Nanobody design against a zeta toxin domain-containing protein

The starting nanobody lays CDR2 along a target strand, with binder Tyr59 pairing backbone to backbone with target Ser4 and Thr6. Binder Trp47, Leu52 and Leu58 gather around target Tyr18, while Thr53, Thr55 and Leu56 meet the target helix bearing Leu135 and Asp136. CDR1 reaches target Lys29, and CDR3 meets the loop at target His31.

The target, possibly a single domain, comes from a zeta toxin domain-containing protein of Xanthocytophaga: MNVSSTEELYGDQYTTVYFLLVQKIAIVKVHNAFVPMSNYREALRQIAGFAEQRQINKLIIDAQNLVAYHRPSVEWSFTDWKRQAFNHGLSVYCYVLPRNEEYQKKLKNEIHRIKNANPDLGFLKQIRISFCDSLDEAVME

Starting nanobody: QVQLQESGGGLVQAGGSLRLSCAASGSTVRGNDMTWYRQAPGKQREWVATMLTETLILYASSVEGRFTLSRDNAKNTVYLQMNSLKPEDTAVYYCNLQGRGRRYWGQGTQVTVSS

A model of the two together, with the target as the first chain:
Amino acid sequence: MNVSSTEELYGDQYTTVYFLLVQKIAIVKVHNAFVPMSNYREALRQIAGFAEQRQINKLIIDAQNLVAYHRPSVEWSFTDWKRQAFNHGLSVYCYVLPRNEEYQKKLKNEIHRIKNANPDLGFLKQIRISFCDSLDEAVME
Amino acid sequence: QVQLQESGGGLVQAGGSLRLSCAASGSTVRGNDMTWYRQAPGKQREWVATMLTETLILYASSVEGRFTLSRDNAKNTVYLQMNSLKPEDTAVYYCNLQGRGRRYWGQGTQVTVSS
Repeated sequence: MNVSSTEELYGDQYTTVYFLLVQKIAIVKVHNAFVPMSNYREALRQIAGFAEQRQINKLIIDAQNLVAYHRPSVEWSFTDWKRQAFNHGLSVYCYVLPRNEEYQKKLKNEIHRIKNANPDLGFLKQIRISFCDSLDEAVME
Repeated sequence: QVQLQESGGGLVQAGGSLRLSCAASGSTVRGNDMTWYRQAPGKQREWVATMLTETLILYASSVEGRFTLSRDNAKNTVYLQMNSLKPEDTAVYYCNLQGRGRRYWGQGTQVTVSS
């Protein structure tokens, strides 16, 4: 079905980052229920570095395994990291929702809260963030 | 305890085919990321293919179109069908299961492609 020529951009015990060469889609696959702050920031730093040199049409964050996150790091990713990525042309994001229904709700609410708390960050109005139930949906969207 | 056993390696002429198997015990192949890596002598380990979902299967550009990754849930086994083999495909092939918080590796199976 979805067979793609791909590059592995980054990997540690918590995340792996794949880049689908034809679609120019980056996928962050989260393997654990939680990603420590330093690993989270390093994975994102690698993607931003890649985005400086190569076009990324969409970033998919596969959060299906998550049941916890470091809240200040998530906020930093919206206020600082996504601004950097936006300056390199990355404006489309898809989150594959956590399987845990309670945590699914928490993630959506946190993203909504961050955007509402930062109305003066104009670039946040220019990025598209969507939520998907599966990786297959996220890739096709 | 999770264990992975690779098999199906061997010596084959260029242009030939091999099917590698990775049988898992102590965990299921269903619901986990199943990955093949390879390592040639004196080189760094190279990512080959990953099954992220039943329908989303990712391949390194060097093998795309020649290699096919599949899964048999009833046998708790993943397969790597390798067609149109080239001498540069010569390596030890390792199966990897990415579970929650841990990676599990097999012992590897040697594939040798002669010209």

All structures and binding effects here are computed, presumably sensible estimates rather than measurements. Numbering is sequential along each chain. Each round mutates the baseline, the best design so far.

Round 1. Binder Leu52 in CDR2 touches target Tyr18, Lys29 and Leu135, and Gln98 in CDR3 rests against target His31. What follows from leucine 52 to phenylalanine with glutamine 98 to asparagine? Prediction: Predicted affinity rises, and both mutations enter the baseline. Phe52 keeps the same neighbours, while Asn98 adds a hydrogen bond to His31. Elsewhere, binder Ser61 gains backbone pairing with target Thr6, though binder Asp33 and Tyr37 lose hydrogen bonds. Fuller packing or the shorter amide could explain the gain.

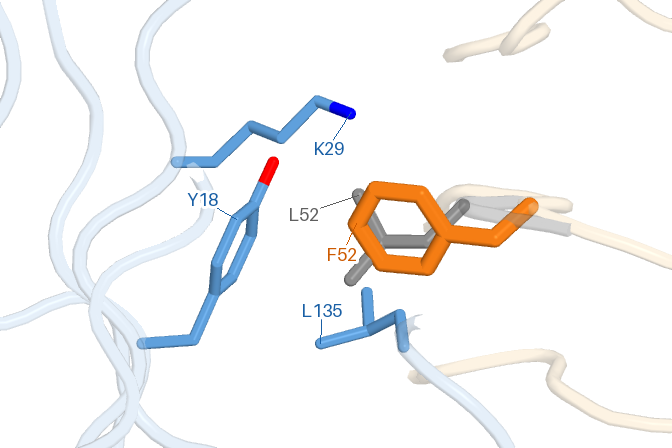
Leucine 52 to phenylalanine, with the old side chain gray, the new one orange, and target Tyr18, Lys29 and Leu135 blue. In every panel, a dashed line is a polar contact in that particular model; the text counts only contacts that most of the models share.

Round 2. Binder Asp33 in CDR1 forms a salt bridge with target Lys29. How does aspartate 33 to isoleucine fare? Prediction: Predicted affinity falls sharply, and the nanobody cannot be placed reliably. Isoleucine offers the lysine no countercharge, suggesting that the salt bridge anchors the interface.

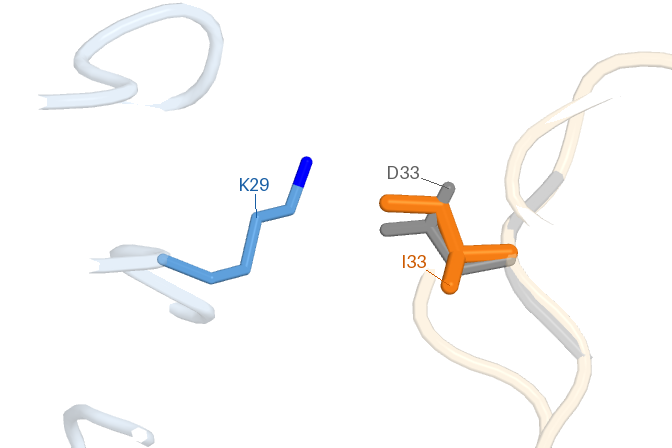
Aspartate 33 to isoleucine, laid onto the earlier pose beside target Lys29.

Round 3. In CDR2, binder Leu58 lies against target Thr6, Tyr18 and Leu20, and Tyr59 pairs with the target strand. What comes of leucine 58 to glycine with tyrosine 59 to phenylalanine? Prediction: The variant scores far below the baseline. Phe59 keeps the backbone pairing and touches target Val3, but Gly58 only grazes Ser4 and Thr6. Lost leucine packing is the likelier cause, although neither mutation is tested alone.

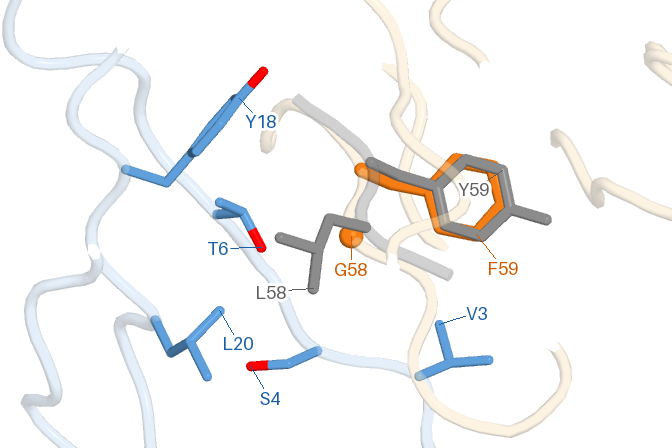
Leucine 58 to glycine and tyrosine 59 to phenylalanine, with target Val3, Ser4, Thr6, Tyr18 and Leu20.

Round 4. Binder Thr28 in CDR1 has no lasting contact with the target. What does threonine 28 to asparagine do? Prediction: Predicted affinity is essentially unchanged, and the baseline stays. Binder Thr50 gains a hydrogen bond to target Tyr18, but Asn28 itself remains off the interface, which probably explains the tolerance.

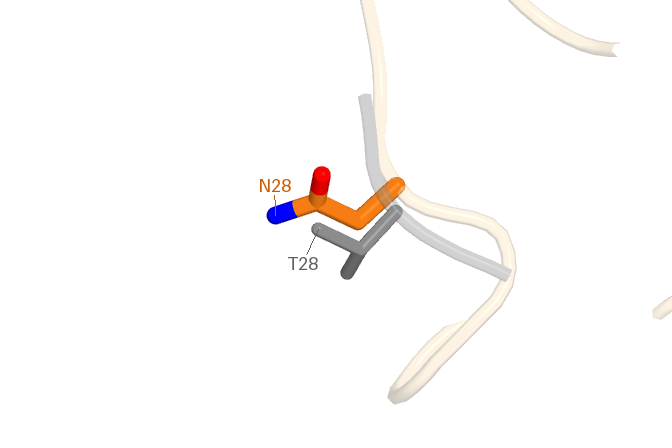
Threonine 28 to asparagine, with no target residue near enough to draw.

Round 5. Binder Leu56 sits against target Leu135, Asp136 and Val139, and binder Arg100 in CDR3 touches the similarly charged target Arg99. What about leucine 56 to phenylalanine with arginine 100 to methionine? Prediction: The variant scores level with the baseline and is not kept. Phe56 covers the same helix residues, while Met100 makes no steady contact. Binder Asn98 gains a hydrogen bond to target Asn65, and Thr53 loses one to Asp136. Any relief from charge repulsion may be offset by lost contacts.

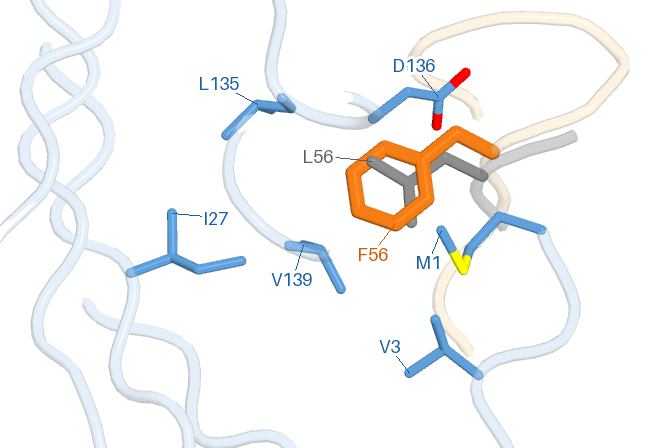
Leucine 56 to phenylalanine, near target Leu135, Asp136 and Val139.

Round 6. Binder Thr50 in CDR2 brushes target Tyr18, and Arg103 in CDR3 leans on target His31. How do threonine 50 to leucine and arginine 103 to asparagine fare together? Prediction: The predicted loss is large, with no dependable binding arrangement. Leucine may crowd Tyr18, or asparagine may fall short of His31; this round cannot separate the two.

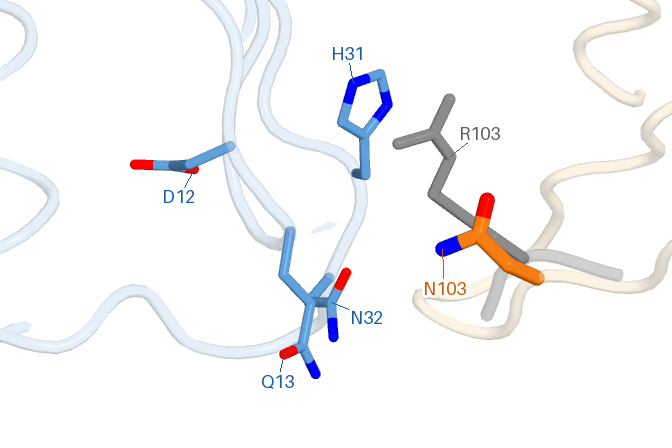
Arginine 103 to asparagine, near target Asp12, Gln13, His31 and Asn32.

Round 7. Binder Arg103 lies against target His31. What is the effect of arginine 103 to isoleucine alone? Prediction: Predicted affinity decreases. Ile103 still touches His31, so the contacts do not explain the loss. Arginine's reach or its charge, with target Asp12 nearby, may matter.

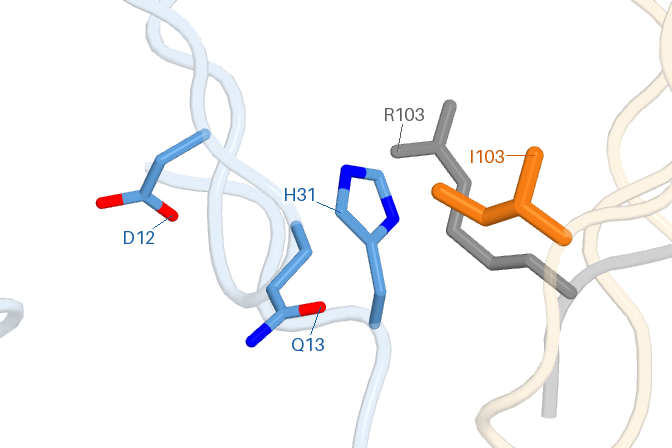
Arginine 103 to isoleucine, near target Asp12, Gln13 and His31.

Round 8. Binder Leu56 covers the target helix at Leu135 and Val139, and Arg100 neighbours target Arg99. What follows from leucine 56 to glutamine with arginine 100 to lysine? Prediction: This is a much poorer predicted binder, and its placement is uncertain. Lysine preserves the charge, whereas glutamine puts a polar amide on a largely hydrophobic patch. That makes position 56 the stronger suspect, without proving it.

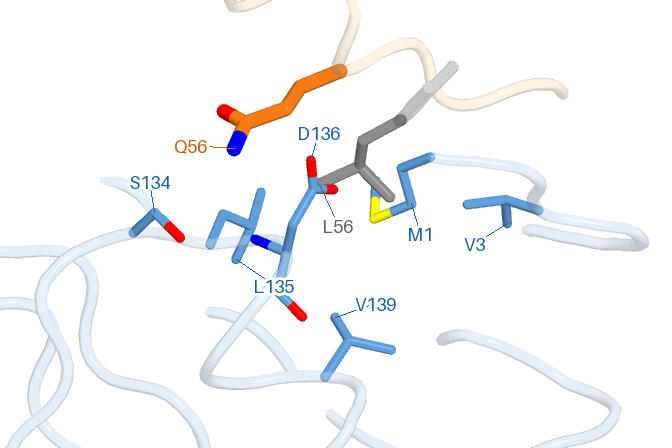
Leucine 56 to glutamine, near target Leu135, Asp136 and Val139.

Round 9. Binder Asp33 pairs with target Lys29, and Gly101 in CDR3 skims target His31, Asn32, Ala33 and Asn65. What do aspartate 33 to lysine and glycine 101 to glutamate bring? Prediction: Predicted affinity falls steeply, and no reliable complex emerges. Lys33 would face another positive charge, consistent with the lesson of round 2. Glutamate's share of the loss is unknown.

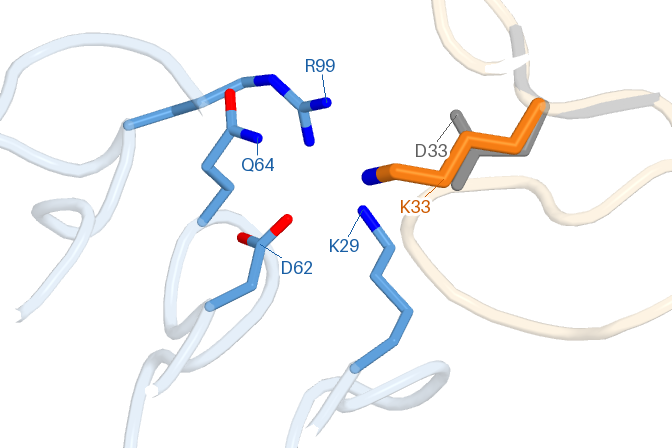
Aspartate 33 to lysine, laid onto the earlier pose near target Lys29, Asp62, Gln64 and Arg99.

Round 10. Binder Thr55 in CDR2 hydrogen-bonds to target Asp136. How does threonine 55 to isoleucine compare? Prediction: Predicted affinity holds about steady, and threonine stays. Ile55 gives up the hydrogen bond but settles against target Asp136 and Met140, so packing appears to compensate.

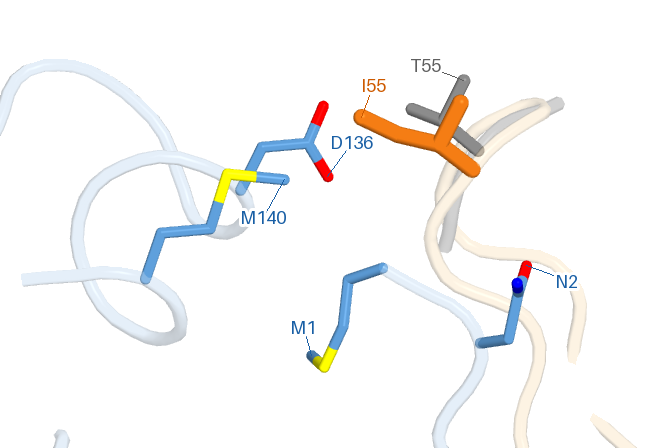
Threonine 55 to isoleucine, near target Asp136 and Met140.

Round 11. Binder Leu56 meets the target helix, and Leu58 contacts target Thr6, Tyr18 and Leu20. What results from leucine 56 to tyrosine with leucine 58 to alanine? Prediction: The pair scores far below the baseline, without a trustworthy pose. Since an aromatic ring at 56 is tolerated in round 5, suspicion falls on shrinking Leu58, as in round 3. Tyrosine's hydroxyl could also contribute.

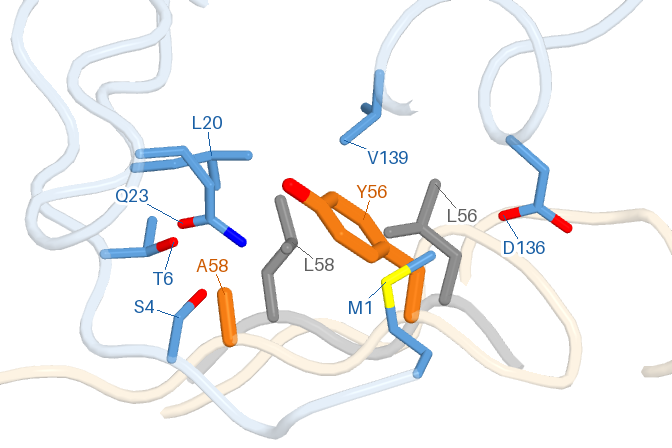
Leucine 56 to tyrosine and leucine 58 to alanine, near target Thr6, Leu20, Asp136 and Val139.

Round 12. Binder Gly101 lightly touches the target loop around Asn32, and Arg103 rests on target His31. What happens with glycine 101 to lysine and arginine 103 to histidine? Prediction: Predicted affinity decreases greatly. Lys101 grazes only Asn32, while His103 keeps the His31 contact. Replacing Arg103 is already costly in round 7, and a long, charged side chain at 101 may add to the penalty.

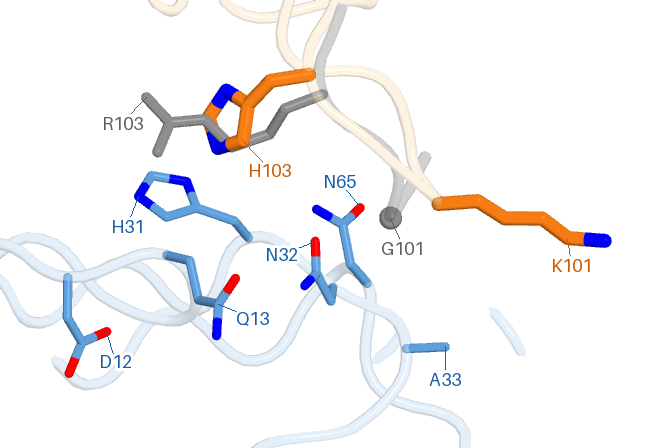
Glycine 101 to lysine and arginine 103 to histidine, near target His31, Asn32, Ala33 and Asn65.

Round 13. Binder Thr50 makes only light contact with target Tyr18. What does threonine 50 to phenylalanine bring? Prediction: A large predicted loss follows, and the binding position becomes uncertain. With only one mutation involved, the likely reading is that the space beside Tyr18 cannot take bulk, which also fits leucine in round 6.

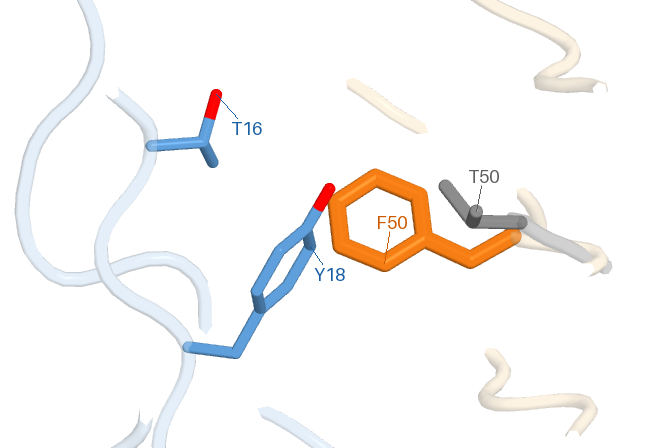
Threonine 50 to phenylalanine, laid onto the earlier pose near target Thr16 and Tyr18.

Round 14. Binder Asn98 touches and hydrogen-bonds to target His31. How does asparagine 98 to histidine fare? Prediction: The variant is a far poorer predicted binder. His98 retains both kinds of contact, leaving the loss unexplained by them. A rigid ring may suit this loop less well than an amide.

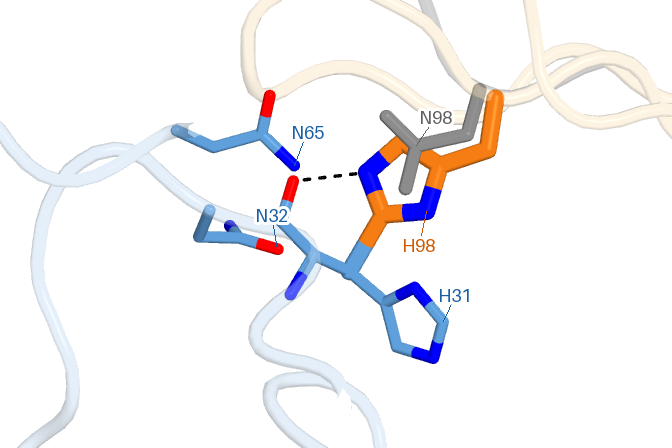
Asparagine 98 to histidine, near target His31, Asn32 and Asn65.

Round 15. Binder Gly101 skims target His31, Asn32, Ala33 and Asn65. What is the effect of glycine 101 to alanine? Prediction: Predicted affinity increases, and Ala101 joins the baseline. Alanine itself just brushes Asn32, but its neighbours engage. Binder Asn98 trades a hydrogen bond to His31 for one to Asn32, the Gly99 backbone also bonds to Asn32, and Arg100 pairs backbones with target Ala33. A methyl group may steady CDR3 without the bulk or charge of glutamate and lysine.

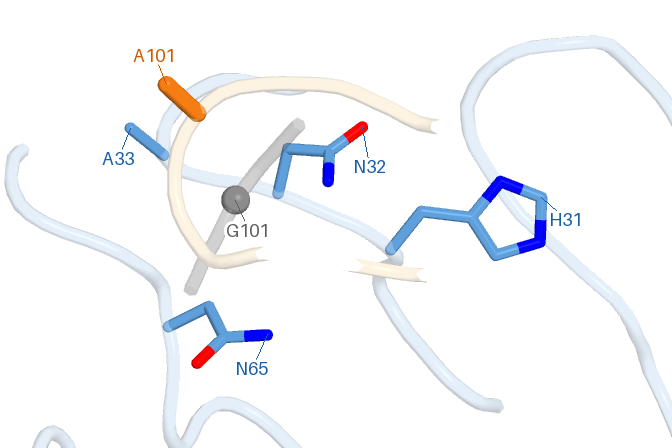
Glycine 101 to alanine, near target His31, Asn32, Ala33 and Asn65.

Round 16. Binder Gly31 in CDR1 grazes target Arg99, and Thr50 grazes target Tyr18. What comes of glycine 31 to aspartate with threonine 50 to leucine? Prediction: Predicted affinity falls far below the baseline, with no convincing placement. Aspartate could in principle attract Arg99, but its effect is not isolated. Every enlargement tried at position 50 accompanies a large loss, pointing again to crowding.

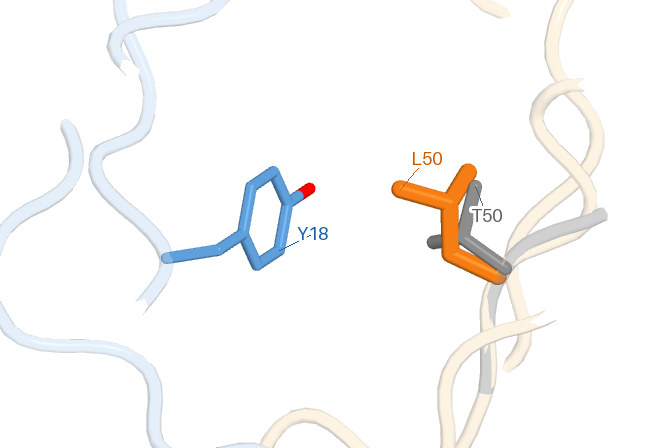
Threonine 50 to leucine, beside target Tyr18.

The best design comes from round 15 and carries leucine 52 to phenylalanine, glutamine 98 to asparagine and glycine 101 to alanine. It is a far better predicted binder than the start, with a confidently modelled interface.

Final nanobody: QVQLQESGGGLVQAGGSLRLSCAASGSTVRGNDMTWYRQAPGKQREWVATMFTETLILYASSVEGRFTLSRDNAKNTVYLQMNSLKPEDTAVYYCNLNGRARRYWGQGTQVTVSS

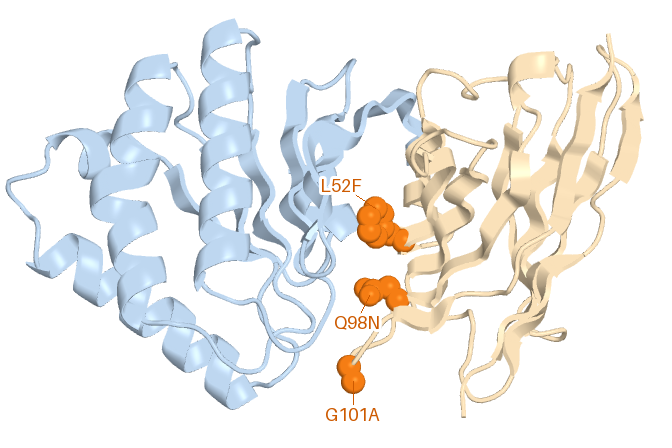
The final complex, with the target pale blue, the binder pale orange, and side chains that differ from the start as orange spheres.

The predictions favor an acidic residue at binder position 33, facing target Lys29, and hydrophobic cover around target Tyr18 from Trp47, Phe52 and Leu58, with position 50 kept small. The binder backbone at 57, 59 and 61 pairs with the target strand from Asn2 to Thr6. Against the target helix, position 56 appears to suit leucine or phenylalanine, while 55 accepts threonine or isoleucine. At the target's His31 loop, the preferred combination is Asn98, Ala101 and Arg103.

The predictions argue against removing the charge at 33, adding bulk at 50, placing histidine at 98 or replacing Arg103. Judging only from paired mutations, they also discourage shrinking Leu58, making 56 polar or putting a long, charged side chain at 101.